# Antibody substitutions against a lipoyl-binding domain

The target was a bacterial lipoyl-binding domain-containing protein.

Target sequence: MPNTVIKMPQLGESVAEGTIGRWLKKPGDRVERDEPLVEIQTDKVNAEVPSPVAGILQQILLPEGTTASVKTDMAIIGDESPDAASPPSASDAPGAQGPEGTTSQRTPLRRRR

Starting antibody Fv, numbered sequentially along each chain: VH: DVQLKQSGPGLVQPSQSLSITCTVSGFSLTSYHVHWVRQSPGKGLEWLGVILTNGETHYNAAFISRLTISKDNSKSQVFFKMNSLQANDTGIYYCGRQAYAISLDYWGQGTSVTVSS VL: DIQMTQTTSSLSASLGDRVTISCRASQDIRDWLNWYQQKPDGTVKLLIYYASRLASGVPSRFSGSGSGTDYSLTISNLEQEDIATYFCQQGHLFPLTFGGGTKLEIK

Modelled complex:
């Protein structure tokens, strides 16, 4: 089974971002399909994000309290012990590589909503 | 063969800008977040910010008004720019790759920066 | 912001000794605690992640322990190459924060 990248879900049609509320699993944990991984908070709802696969939670990519855009990578699930290799999300991105090269997006964690 | 190689000036005049380029190899910037950390005699290690795989940035609030982090995925380069440097900005500046448990598993060699008065 | 405190700023020990370096967080960091080694030439290496997990390529004489707010790095069978400064870092919340460091010297 290839590594599975867990991304910030879209929890409503007009919801563009979410905040990591609490990680429910830790790096190295075995997870089952549909097992909750993380609680996400948005302006409208809170929800738990389940694992779409069984495997090992290899990496957690965002700390609790981080606000990030929908589809931002949050975690990596794989078959084996933690792996620092590239996650599959780069090859799964829609369309061509985006123009984010030299341009940075200033999205400070400390911004109030 | 994960490497982060840093370039940039070592001596900066007061109120000038600091620019450092972190060129990475052995991994893709679309797969790993990259952080910036500095080390100074008075304050030790300070986290400055991070650029995510998707290009979003998060900055330490103390630096957000004068710090810009950006990247070019196709060139494997992360760019650090900090404006309005003063003497207390003297230190060693590092880029680092994020891995396990929000840790930095590989660090650049550091860029020694002196802000002369 | 979460403050990380290493109350011991320097430590002397003999080759072969067992050394313990302490780190305290200003609030519960839920085991999101990492340890780094900085050699005198400035190179930095991850030793321990998530309080107790050994990073790739790190000798097994290094170990981490603790929970909540109190964490420790232990070096057993101290070797000459372990002369370095050791930093803890919390990964629980941004901004990431580091302890002040503990410089280890061999006497």

Every structure here, and every gain, loss or lack of change, was estimated by computation rather than measured.

## Heavy CDR2 and CDR3

The first candidate, heavy E56S in CDR2, gave a large predicted loss. Heavy Glu56 had rested against target Ser69 and hydrogen-bonded to its backbone and side chain. With serine, the complex could not be modelled reliably, perhaps because the shorter side chain could not span that gap.

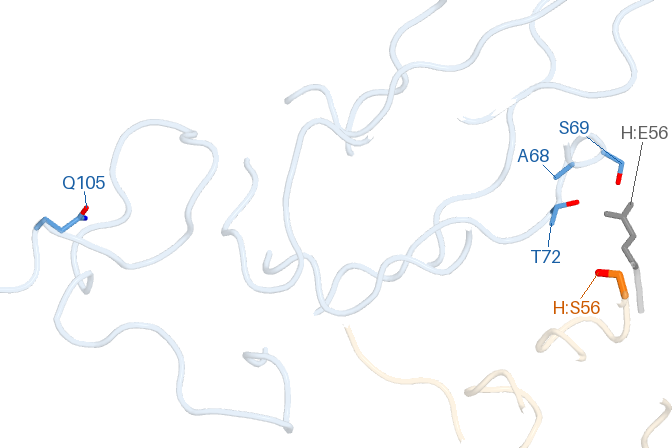
Heavy E56S is shown with target Ala68, Ser69 and Thr72, with the old side chain gray, the new one orange and target residues blue. Each close-up shows one of several predicted models, with close polar atoms joined by dashes; the discussion ignores those that don't recur across predictions.

With heavy Y100N in CDR3, computed binding went up. Tyrosine had packed against target Pro82, whereas asparagine hydrogen-bonded to that residue's backbone in a shifted pose. A compact polar group apparently suited this spot better than a ring. This candidate became the working design.

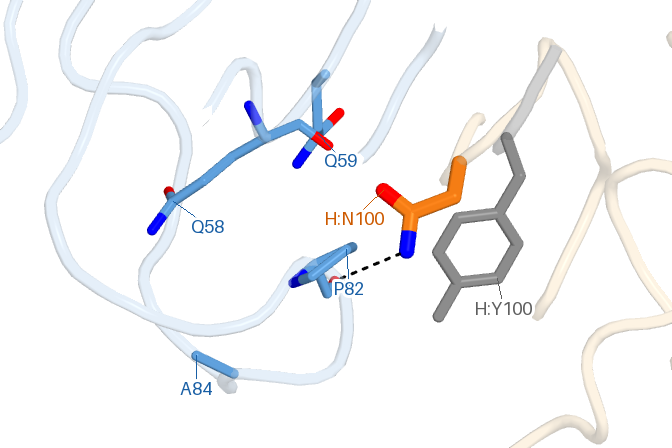
Heavy Y100N is shown with target Gln58, Gln59 and Pro82.

Heavy T57D in CDR2 brought a predicted loss. Threonine had only grazed target Leu109, Arg110 and Arg111, and aspartate found no lasting partner despite its complementary charge. The pose moved and heavy His33 gained a hydrogen bond to the target Leu61 backbone, so the contacts did not readily explain the loss.

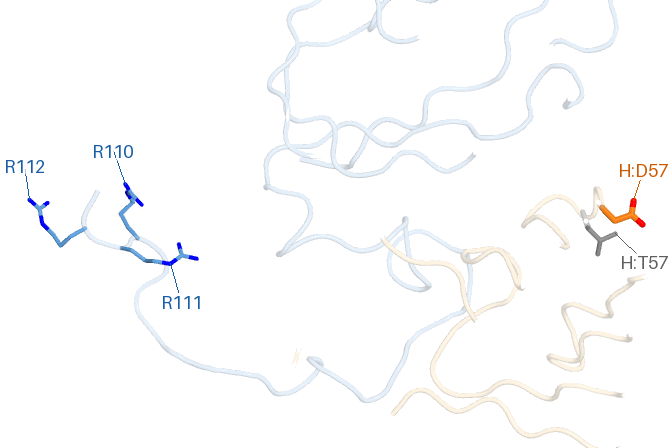
Heavy T57D appears with target Arg110, Arg111 and Arg112.

Computed binding went down sharply with heavy L52A, also in CDR2. Leucine had packed against target Leu62, and the alanine candidate had no dependable predicted structure in complex. Trimming the side chain to a methyl group probably removed an important hydrophobic contact.

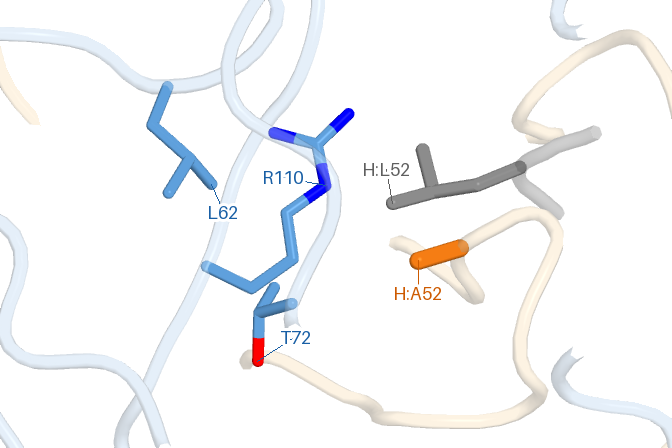
Heavy L52A is drawn with target Leu62, Thr72 and Arg110.

The next candidate, heavy N100G in CDR3, was a predicted loss. Glycine gave up the hydrogen bond to the target Pro82 backbone and merely brushed target Gln58, Gln59 and Ile60. In the altered pose, new contacts from heavy His33 to target Leu61 and heavy Thr53 to target Asp73 did not compensate. The missing amide or a looser loop may have been responsible.

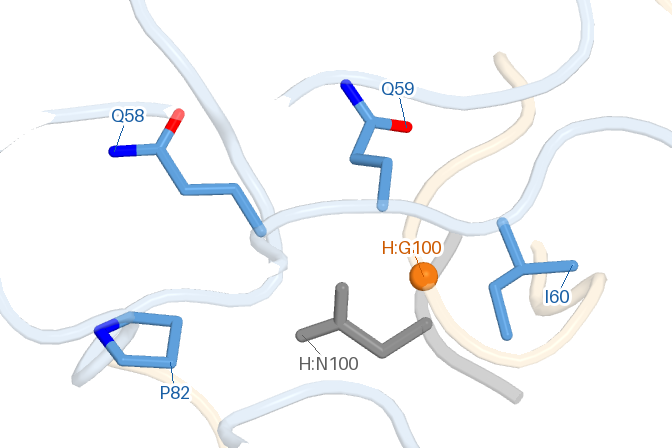
Heavy N100G is shown with target Gln58, Gln59, Ile60 and Pro82.

## Loops around the rim

Light P95N in CDR3 sent computed binding down. Neither residue held a stable contact with the target, leaving no direct explanation. Since proline restricts the backbone and the pose changed, it may have been shaping the loop for its neighbors.

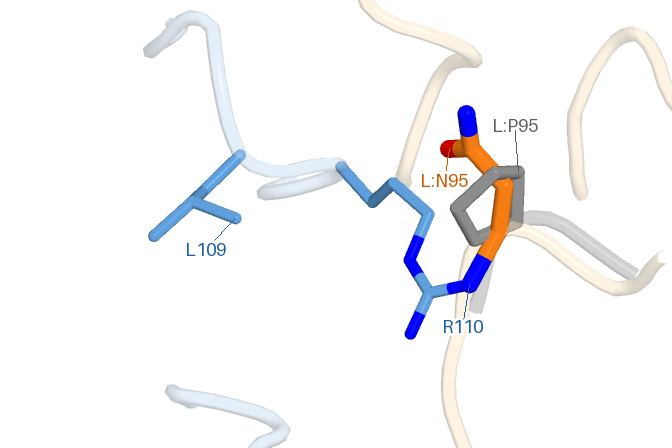
Light P95N appears with target Leu109 and Arg110.

Heavy T30P in CDR1 left computed binding about level. Neither threonine nor proline engaged the target consistently. The pose shifted and heavy Thr53 picked up a hydrogen bond to target Asp73 without a clear benefit, so the substitution was not kept.

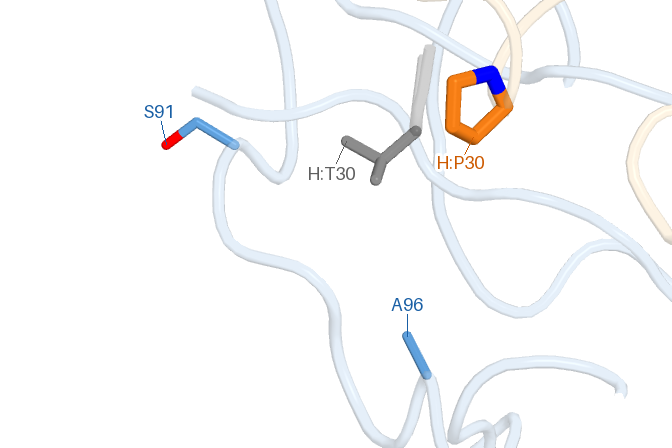
Heavy T30P is drawn with target Ser91 and Ala96.

A predicted loss followed heavy N100F in CDR3. The binder settled differently, with phenylalanine lying against target Gln58 and Gln59 in place of asparagine's hydrogen bond to the target Pro82 backbone. Asparagine had now outperformed tyrosine, glycine and phenylalanine, suggesting a preference for a modest polar side chain over either a ring or none at all.

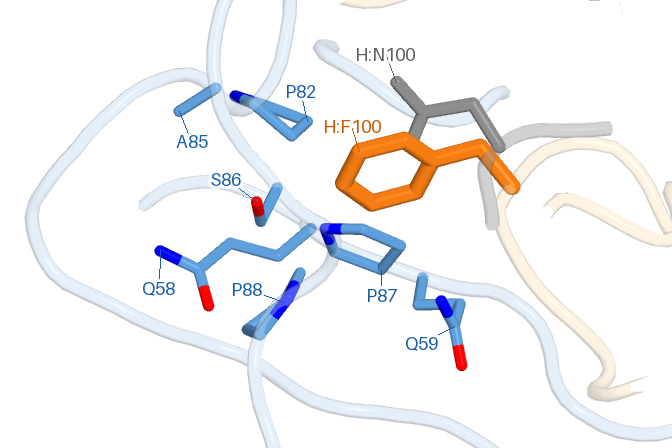
Heavy N100F is shown with target residues including Gln58, Gln59 and Pro82.

With light R30V in CDR1, computed binding went down. Arginine had formed a salt bridge with target Glu64 and a hydrogen bond to the target Trp23 backbone, although it sat near the like charge of target Arg22. Valine made no persistent contact in the resulting pose. The two polar interactions were apparently worth more than any relief from repulsion.

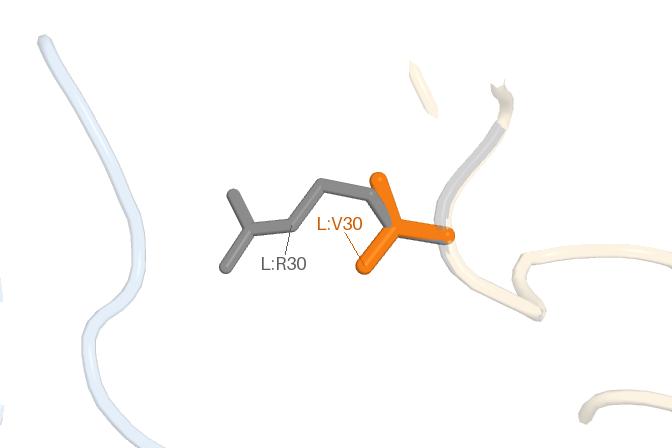
Light R30V is shown with the old binder overlaid on the new pose and no target residue near enough to draw.

Heavy Y59D in CDR2 made little difference to computed binding and was not carried forward. Tyrosine had leaned on target Arg110, while aspartate had no regular partner once the pose moved. That contact with the target's arginine-rich tail therefore seemed dispensable.

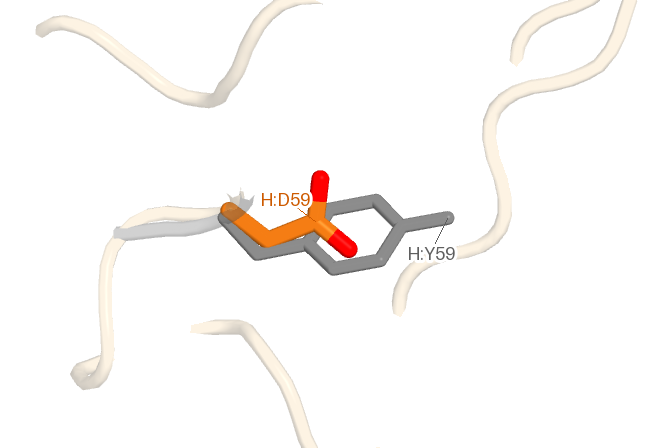
Heavy Y59D is shown with the old binder superposed on the new pose and no target residue within drawing range.

## Contacts from target Pro63 to Thr72

Light F94I in CDR3 produced a large predicted loss. Phenylalanine had packed against target Pro63, but with isoleucine the binder could not be placed with confidence. Aromatic faces often stack well on proline rings, so a flat shape may have mattered here in addition to hydrophobicity.

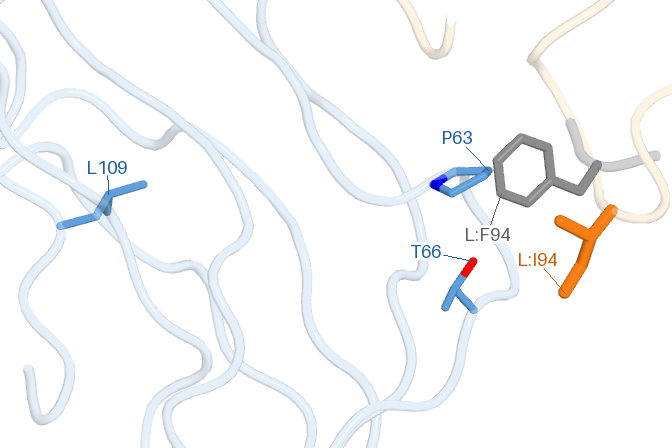
Light F94I appears with target Pro63, Thr66 and Leu109.

Computed binding went down with heavy E56Q in CDR2. In the working design, glutamate hydrogen-bonded to target Ser69 and Thr72 and formed a salt bridge with target Arg111. In a shifted pose, glutamine bonded to the side chain and backbone of target Ser69 and packed against target Ala68, but lacked the other two partners. Taken with the serine candidate, this suggested that both reach and negative charge contributed.

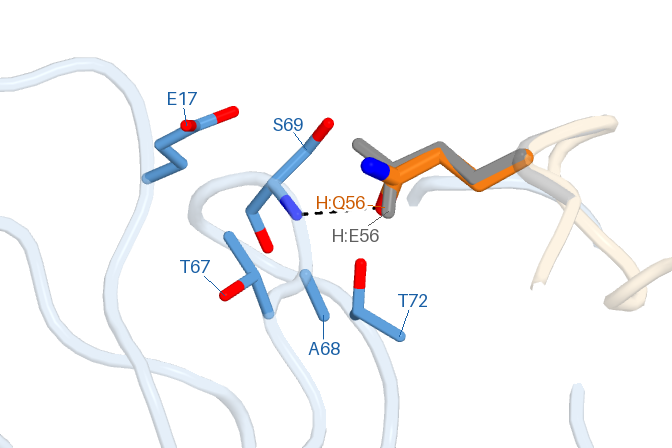
Heavy E56Q is shown with target Ala68, Ser69 and Thr72, with the old binder overlaid on the new pose.

## CDR1 of each chain

Light W32F in CDR1 gave a large predicted gain. Both rings packed against target Pro27 and Ile60, so the contact partners alone did not explain the difference. The pose did change, and the smaller ring may have let the binder sit more comfortably on this hydrophobic patch. The substitution joined heavy Y100N in the working design.

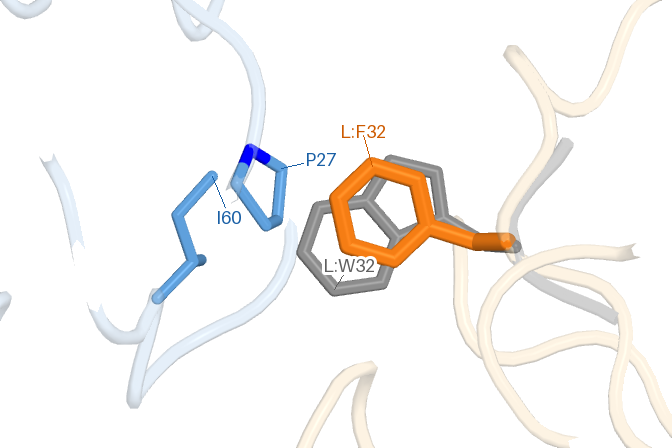
Light W32F is drawn with target Pro27 and Ile60.

At the same position, light F32Y took computed binding down. Tyrosine kept the contact with target Pro27 but lost target Ile60, while light Tyr50 gained packing against target Lys26. The added hydroxyl was probably a poor match for the nonpolar patch, through either its polarity or its extra length.

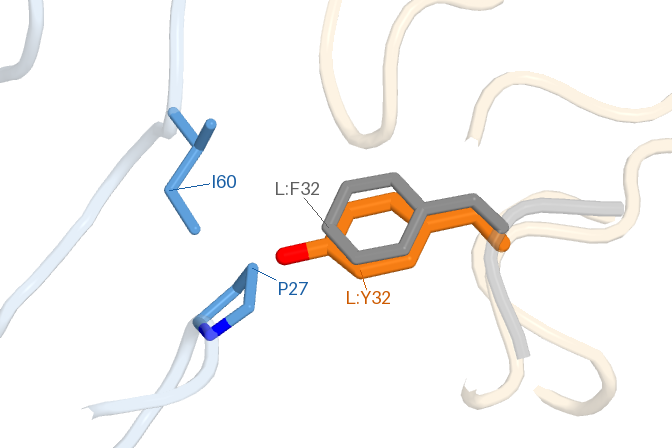
Light F32Y is drawn with target Pro27 and Ile60.

For light F32R, the result was a large predicted loss. Packing against target Pro27 and Ile60 gave way to glancing contacts with target Trp23, Lys25, Lys26 and Ile60. As the pose moved, heavy Asn100 lost the hydrogen bond it had by then formed with target Gln59. New contacts from heavy Thr53 to target Asp73 and light Tyr50 to target Lys26 did not make up the difference. A flexible positive side chain seemed ill suited to a hydrophobic site beside two lysines.

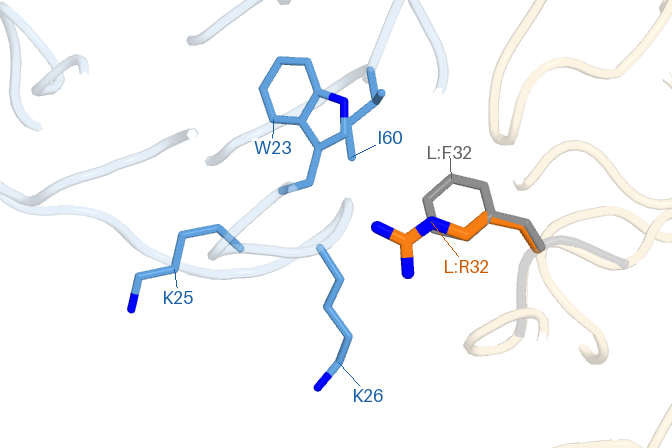
Light F32R is shown with target Trp23, Lys25, Lys26 and Ile60, with the old binder superposed on the new pose.

With heavy H33F in CDR1, computed binding went up. Histidine had only skimmed target Leu61 and Leu62 in the working design, whereas phenylalanine packed against both and against target Asp73. In the adjusted pose, heavy Thr53 hydrogen-bonded to target Asp73 and heavy Ile102 gained packing against target Pro63.

In exchange, hydrogen bonds from heavy Asn100 to target Gln59 and from light Arg30 to the target Trp23 backbone disappeared, as did packing between light His92 and target Glu64. Better coverage of the two leucines plausibly outweighed those costs, and the substitution was kept.

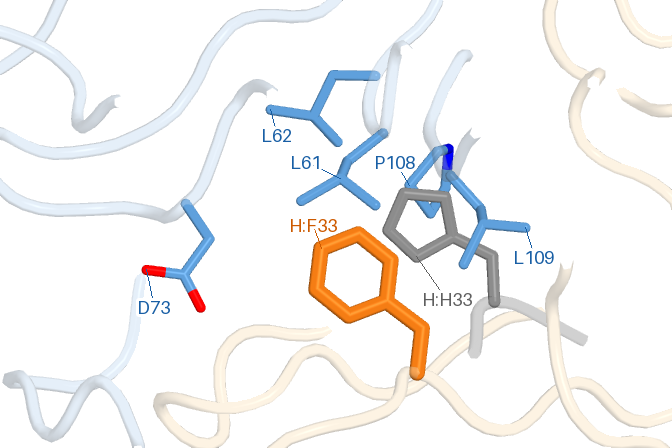
Heavy H33F appears with target Leu61, Leu62 and Asp73.

## What this target wants from a binder

The best design combined heavy Y100N, light W32F and heavy H33F. It showed a large predicted gain over the start, with a confidently modelled interface.

Final sequence: VH: DVQLKQSGPGLVQPSQSLSITCTVSGFSLTSYFVHWVRQSPGKGLEWLGVILTNGETHYNAAFISRLTISKDNSKSQVFFKMNSLQANDTGIYYCGRQANAISLDYWGQGTSVTVSS VL: DIQMTQTTSSLSASLGDRVTISCRASQDIRDFLNWYQQKPDGTVKLLIYYASRLASGVPSRFSGSGSGTDYSLTISNLEQEDIATYFCQQGHLFPLTFGGGTKLEIK

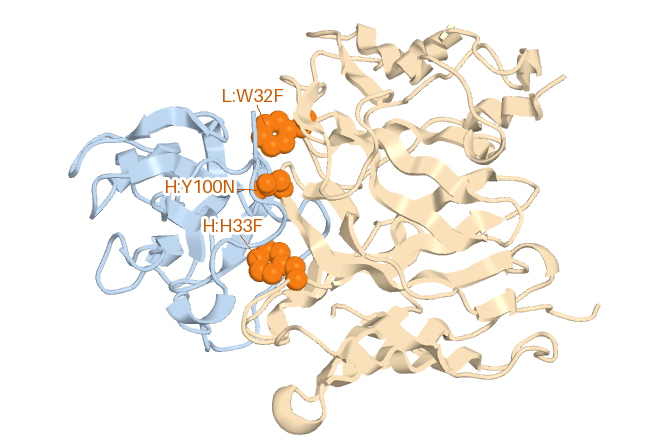
The whole final complex is shown with the target pale blue, the binder pale orange and the side chains that differ from the start as orange spheres.

The predictions favored well-fitted hydrophobic side chains over target Pro27 and the stretch from Ile60 to Pro63. Light Phe32 covered target Pro27 and Ile60, heavy Phe33 and Leu52 met the target's leucine pair, and light Phe94 lay against target Pro63. Heavy Ile102 also packed along this stretch, though it was never varied.

Around that core, the predictions favored glutamate at heavy position 56 for target Ser69 and Thr72, and arginine at light position 30 for target Glu64. They also preferred a compact amide at heavy position 100, although its partner changed with the pose and it ended up resting against target Gln59.

The changes to avoid, by these estimates, were shortening heavy Leu52 or Glu56, removing the charge from heavy Glu56 or light Arg30, and replacing light Phe94 with isoleucine or light Pro95 with asparagine. Larger or more polar replacements for light Phe32 were also disfavored, as were rings or glycine at heavy position 100. Adding aspartates near the target's arginine-rich tail brought no predicted gain.